The target is a BrnT family toxin from Aphanothecaceae.

Target sequence: MQIGYDPQKNQKNIVERGLPFDNVIFLNWEQALIRIDDRKDYGEVRYNAFAIGEDGKAYSVTFTIRGDVVWIISFRRARDKERRLYEQRS

Starting nanobody, numbered sequentially like the target: QVQLVESGGGLVQPGGRLRLSCAASGFYVPPWLWQWYRQSPGTERELVAAIIINSGEKDYGDSVKGRFTISRDNAKTTVYLEMNSLKPEDTATYYCSALWRIDFYWGRGTQVTVSS

Co-folded model of the target and the binder:
């Protein structure tokens, strides 16, 4: 299994957020809330995942699928409202 | 061992229907994304349909919209592709794919042939 991403976006995310895109592999994908991102016509199908990390913190990942590669578009801490929605889903 | 096993392929006349199944085994929880792909000789693999297992959100390739339906069973261990109004152009090997955590899993494929 492979993840891919724009190296410049990854480097910016490391500097600005301390979040290497590779670290998405440590998220709890089994319990993630995943939706199709249809806010715009991106020319490809995009997904948004909300997931809890090993540190107990909540994260948001935007990604697409290119072949059998998960292509990371963004990776950030989740906003408070996103966390509340996730916690209410069970 | 985690496994995806497709079934339901076969020979059918134009205008006919088939229902494909993809059964998962060995996963602790259901894969969150399931997809059907197809491939004819000499072509690239084409996305046919996708479903996010918990929400039921679906997406379809343009060539099959309105004719094919992806669905899941209540236990979320089997995903189906209902194929209606089949055309010779739908002839292909159909593959089930699932994304569990961030790893892709593939079945071995099932042949669908649409011919008179």

Every structure and binding outcome described here is a computed prediction, not a measurement.

The first mutant pairs I52V with D59W in the binder's CDR2. The pair is predicted to be harmless, and the starting design remains the incumbent, the best so far. Valine keeps the isoleucine's contacts with target I34, I36 and Y47 but no longer reaches R35, while tryptophan rests on target V45, which the aspartate only grazed. Binder V29 also loses target E30, so gains and losses may cancel.

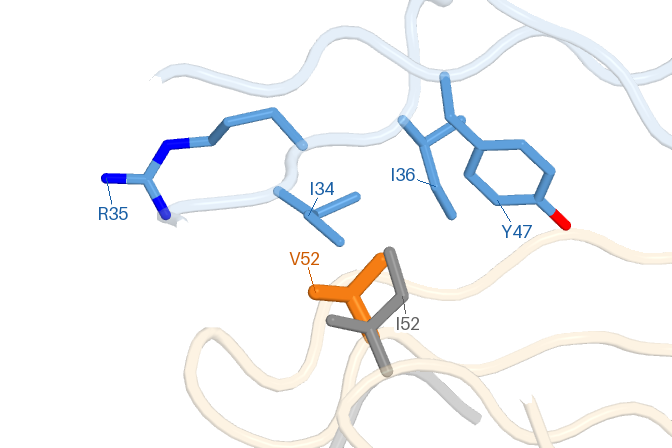
I52V beside target I34, R35, I36 and Y47, with the old side chain gray, the new one orange and target residues blue. In every panel, a dashed line is a polar contact in that particular model; only those that persist from model to model count as bonds in the text.

With L33D in CDR1 and S55T in CDR2, predicted binding is weaker, and both are dropped. The mutant has no reliable modelled placement. Binder L33 lay against target Y47, whereas S55 only brushed target I34, so the likelier culprit is a charge replacing a hydrophobic contact.

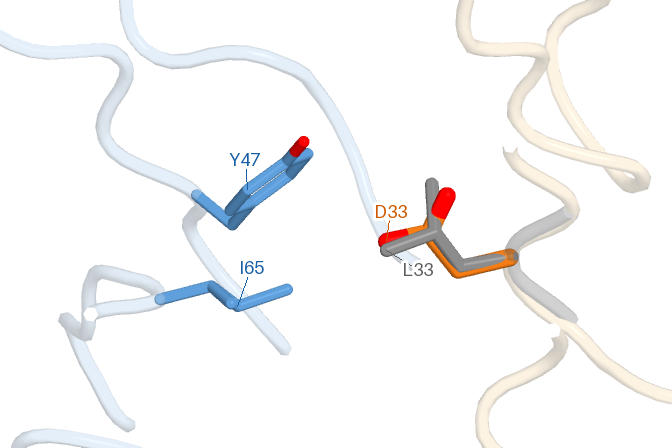
L33D, overlaid on the earlier design's pose, near target Y47 and I65.

Combining I52L in CDR2 with I102P in CDR3 is predicted to be harmful, so the incumbent stays. The resulting complex is too uncertain to interpret. Binder I102 sat among target M1, I3, I25 and W29, and proline would shorten that reach while constraining the loop. Leucine's different branching might also fit poorly against target I34 and I36.

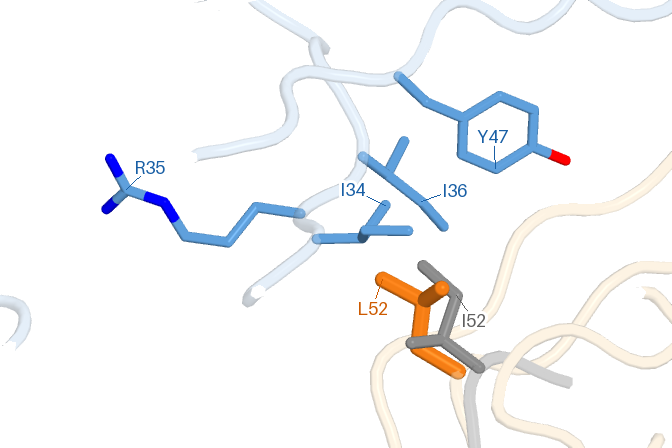
I52L beside target I34, R35, I36 and Y47.

W32S, alone in CDR1, is predicted to be helpful and gives a new incumbent. The tryptophan lay on target I34 and F63, while serine merely skims I34. Although a few contacts disappear elsewhere, binder Q35 now hydrogen-bonds to target Y47, binder L47 meets target V45, and binder L99 shifts from target V70 to F63. The large ring may have kept its neighbours from settling onto the surface.

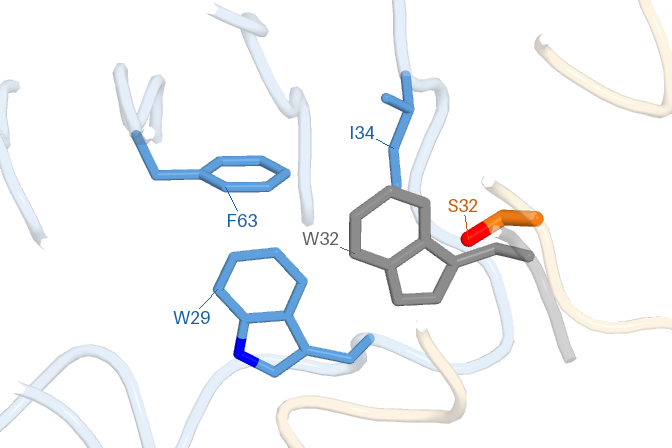
W32S with target W29, I34 and F63.

L33F in CDR1 and L99V in CDR3 make predicted binding much weaker, and neither is kept. No dependable pose emerges. The leucines touched target Y47 and F63, respectively. A rigid ring could crowd the first site and a shorter valine could fall short of the second, so being hydrophobic is probably not enough.

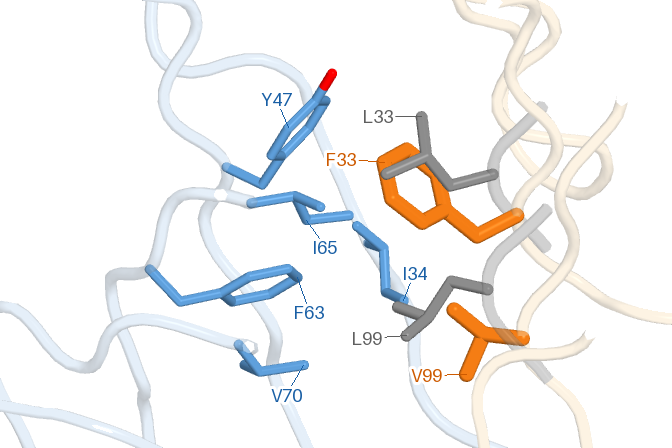
L33F and L99V among target I34, Y47, F63, I65 and V70.

S55N in CDR2 and F104V in CDR3 make predicted binding much stronger, and this mutant becomes the incumbent. Valine keeps the phenylalanine's contact with target I65 and adds D68. Asparagine lightly touches target I34 and R35, where serine had no stable contact, and binder L33 gains target F63. A compact residue at 104 may let the loop sit closer, though the credit cannot be divided.

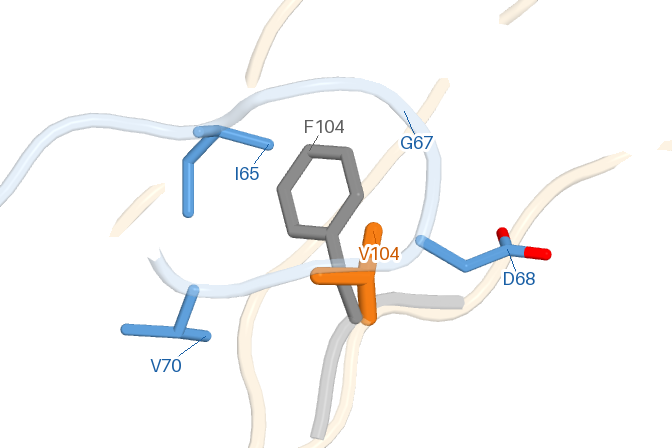
F104V beside target I65, G67, D68 and V70.

V29S in CDR1 with I102L in CDR3 is predicted to be helpful, and both are carried forward. Serine's hydroxyl hydrogen-bonds to target E30, a bond the disengaged valine side chain could not make. Leucine retains target M1, I3, V24, W29 and V70 and adds I25, suggesting a good fit to this hydrophobic patch. Elsewhere, binder N55 gains a hydrogen bond to the backbone of target I34, while binder L33 loses target F63.

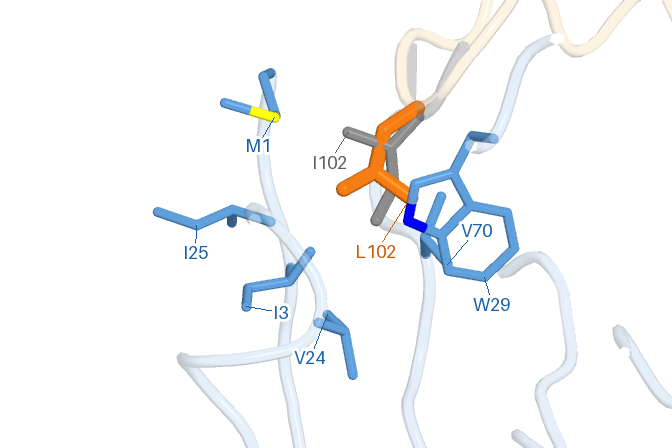
I102L among target M1, I3, V24, I25, W29 and V70.

The CDR2 pair I52Q and K58G is predicted to be very harmful and is discarded. Glutamine gives up the isoleucine's packing on target I34, I36 and Y47, instead touching target L33 and hydrogen-bonding to the I34 backbone. Glycine removes the lysine's faint contact with target I36. The binder shifts, and its L33 and Q35 both leave target I65. A new polar bond apparently does not repay the lost packing.

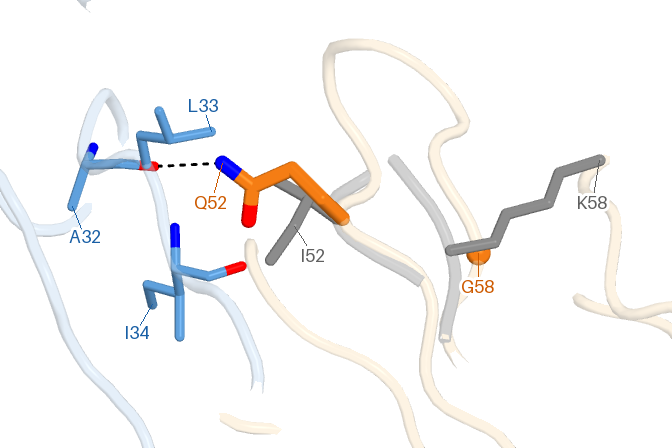
I52Q and K58G, with the old binder overlaid on the new pose, near target A32, L33 and I34.

Predicted binding is stronger with S32K and L33I in CDR1, making this mutant the incumbent. Lysine lies along target E30 and I34 and hydrogen-bonds to the E30 backbone, far more than serine managed. Its flexible chain may offer reach without the earlier tryptophan's bulk. Isoleucine keeps the leucine's contacts with target Y47 and I65 and adds I34 and F63. Binder L47 also gains target E44, and at target I65, binder L99 arrives as Q35 withdraws.

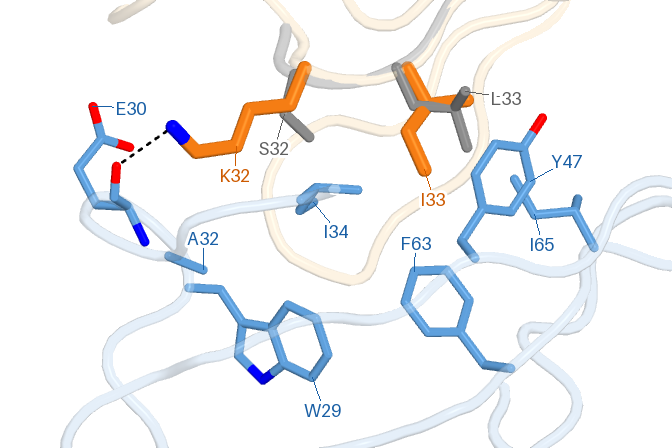
L33I and S32K with target W29, E30, A32, I34, Y47, F63 and I65.

D59L in CDR2 together with V104M in CDR3 is predicted to be harmful, leaving the incumbent in place. Leucine adds target I36 to the aspartate's contact with V45, and methionine touches target I65 and D68 just as valine did. These local contacts do not explain the decline. However, binder L47 loses target E44 and binder L99 loses target I65, perhaps because the longer side chains disturb the seating.

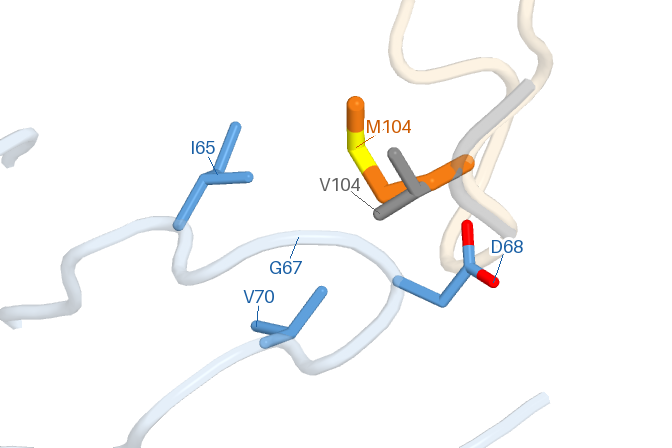
V104M beside target I65, G67, D68 and V70.

Q35F in CDR1 and E57Y in CDR2 give much weaker predicted binding and are set aside. Phenylalanine meets target Y47 and I65 but cannot make the glutamine's hydrogen bond to Y47. Tyrosine still touches target I36, yet loses the glutamate's bond to that residue's backbone and its contact with R35. Binder I33 also leaves target I65. The rings seem to be poor replacements for well-placed polar groups.

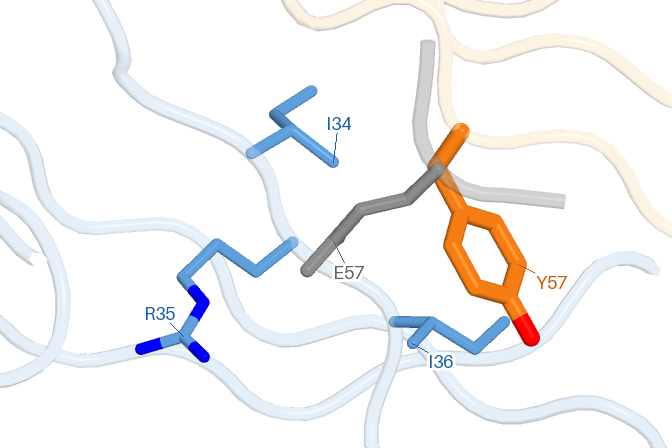
E57Y beside target I34, R35 and I36.

Introducing A50K and I52K into CDR2 is predicted to be very harmful, and the incumbent stands. The mutant cannot be placed with confidence. Binder A50 just reached target V45 and Y47, and I52 covered target I34, I36 and Y47. Long, charged side chains would probably be crowded and poorly solvated against this largely hydrophobic surface.

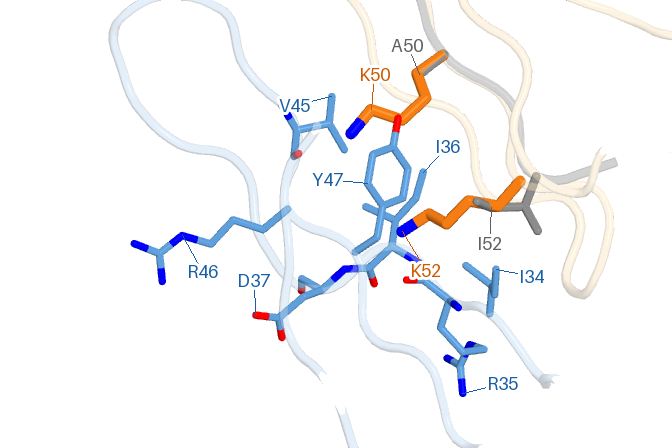
I52K and A50K, overlaid on the earlier design's pose, near target I34, R35, I36, V45 and Y47.

With K32N in CDR1 and V104G in CDR3, predicted binding is much weaker, so neither is retained. Asparagine keeps target I34 but loses the lysine's packing and hydrogen bond at E30. Glycine abandons target I65 and D68 and may loosen the loop. Either loss could matter, but the earlier gain with a smaller residue at 104 does not appear to extend to removing the side chain.

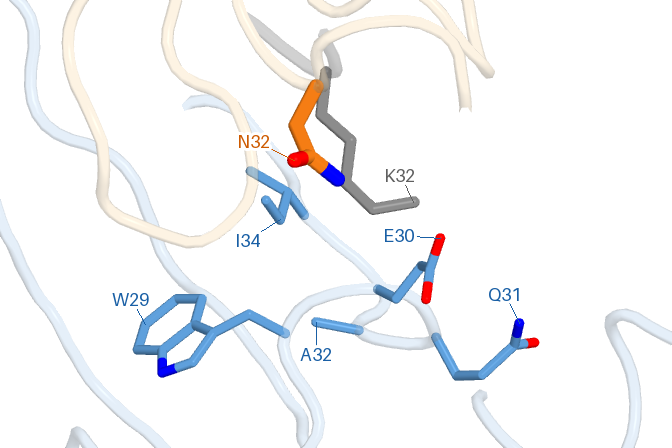
K32N with target W29, E30, Q31, A32 and I34.

D103E, alone in CDR3, is predicted to be harmless, and the incumbent is unchanged. Glutamate preserves the charge and the contact with target M1 but drops the aspartate's hydrogen bond to the M1 backbone. That bond, at a potentially mobile chain end, seems to contribute little.

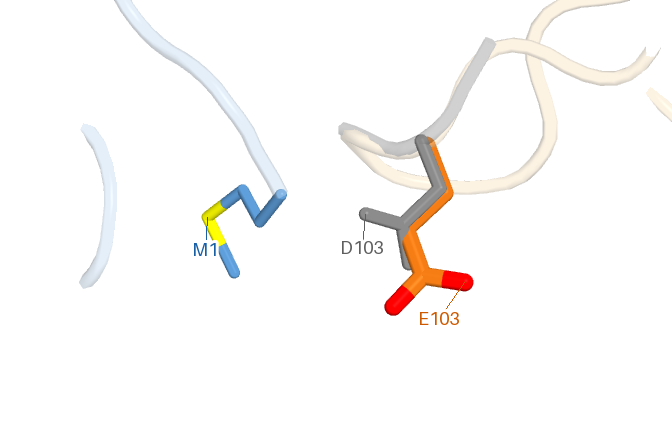
D103E beside target M1.

The CDR3 substitutions L99P and L102F weaken predicted binding and are not adopted. Proline keeps target I65 but loses F63. Phenylalanine keeps target M1, I25 and W29, reaches I3 and V24, and lets go of V70, while its backbone hydrogen-bonds to that of target Q2. These additions may be outweighed by the lost contacts or by proline's constraint on the loop.

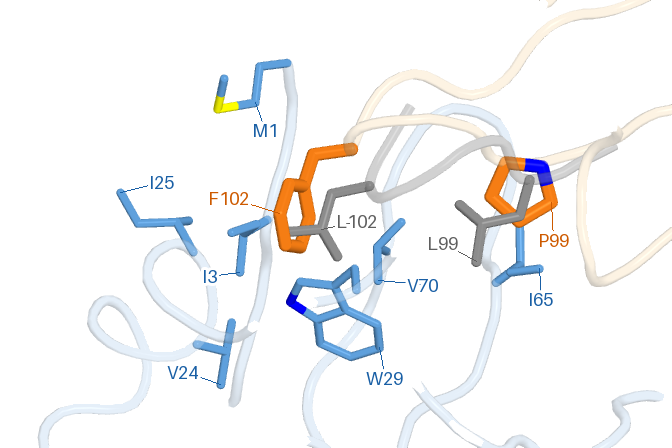
L102F and L99P among target M1, I3, V24, I25, W29, I65 and V70.

Reverting I33L in CDR1 while adding L99R in CDR3 is predicted to be very harmful, and the incumbent holds. Leucine loses the isoleucine's contacts with target I34 and F63. Arginine also leaves F63, touching target I65 and V70 and hydrogen-bonding to the backbones of G67 and D68. Binder V104 loses target I65, and binder W106 loses target G67. Uncovering F63 plausibly costs more than the new bonds return.

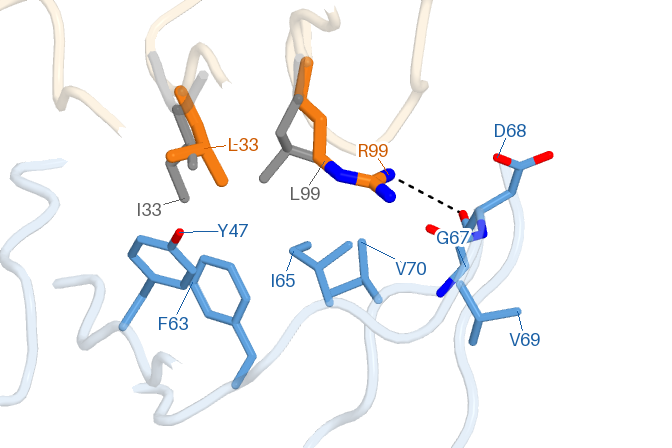
I33L and L99R with target Y47, F63, I65, G67, D68 and V70.

I52T, alone in CDR2, leaves predicted binding about the same and does not displace the incumbent. Threonine maintains the contacts with target I34, I36 and Y47 and adds R35. Like isoleucine and valine, it branches at the beta carbon, so compact shape may matter more here than strict hydrophobicity.

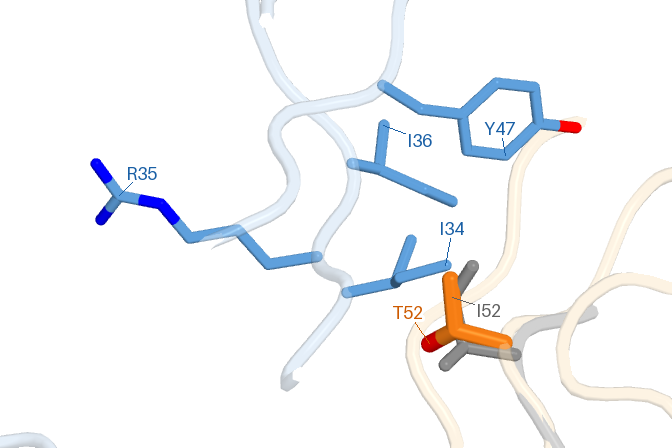
I52T beside target I34, R35, I36 and Y47.

For N55H in CDR2 with L99K in CDR3, predicted binding is much weaker, and both are rejected. Histidine preserves the hydrogen bond to the target I34 backbone and adds contact with R35. Lysine keeps target F63 and I65 and reaches V70, although binder I33 loses target I65. The contacts say little about so large a drop, but a charge amid hydrophobic residues is a plausible cause.

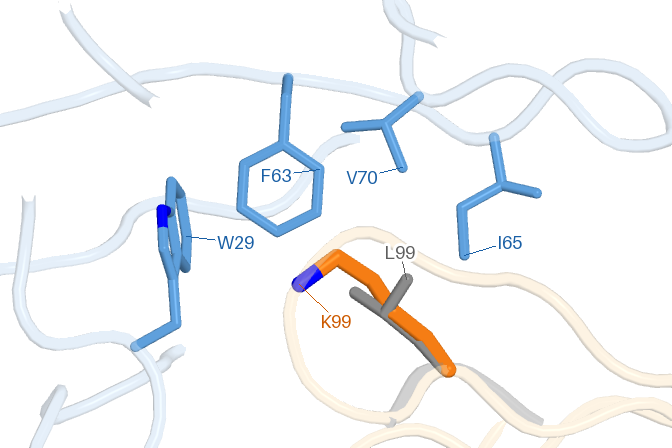
L99K among target W29, F63, I65 and V70.

S29Y in CDR1 with D59V in CDR2 is predicted to be harmless, and the incumbent is kept. Tyrosine trades the serine's hydrogen bond to target E30 for packing, and valine adds target I36 to the contact with V45. Binder R101 exchanges its salt bridge with target E30 for contact with W29 and a bond to the I25 backbone, while binder L102 loses target V70. The exchanges appear to balance.

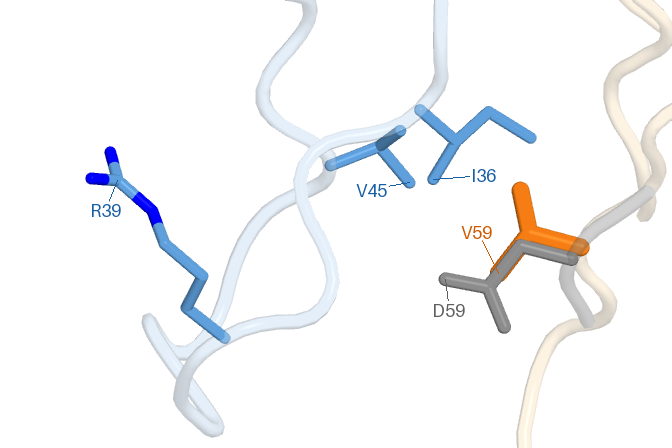
D59V near target I36, R39 and V45.

The best design overall is the incumbent established by S32K and L33I. Relative to the start it carries V29S, W32K, L33I, S55N, I102L and F104V, with a confidently modelled interface and much stronger predicted binding.

Final sequence: QVQLVESGGGLVQPGGRLRLSCAASGFYSPPKIWQWYRQSPGTERELVAAIIINNGEKDYGDSVKGRFTISRDNAKTTVYLEMNSLKPEDTATYYCSALWRLDVYWGRGTQVTVSS

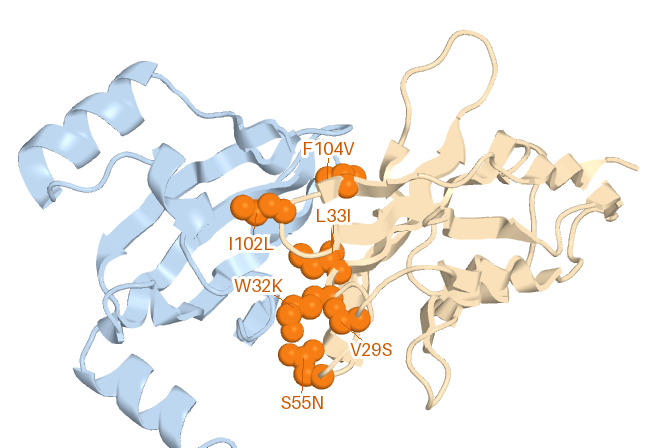
The whole final complex, with the target pale blue, the binder pale orange and side chains that differ from the start shown as orange spheres.

The predictions favor closely fitting aliphatic side chains over the target's hydrophobic strands. Binder I33 spans target I34, Y47, F63 and I65, with L99 also covering F63 and I65, and V104 meeting I65 and D68. Binder position 52 suits a beta-branched residue against target I34, I36 and Y47, and leucine at 102 suits the patch formed by target M1, I25, W29 and V70. The binder's framework adds L47 on target E44 and V45, and W106 at target G67 and D68.

Around this core, the predictions favor polar partners: binder S29, K32 and R101 for target E30, binder Q35 for target Y47, and binder N55 and E57 for the backbones of target I34 and I36. Binder positions 29, 59 and 103 tolerate some variation.

The predictions disfavor tryptophan at binder position 32, charges at 33, 50, 52 or 99, proline at 99 or 102, aromatic rings at 33, 35 or 57, and either bulk or glycine at 104. Apart from the tryptophan, these warnings come from paired substitutions, so the blame at any single position remains an inference.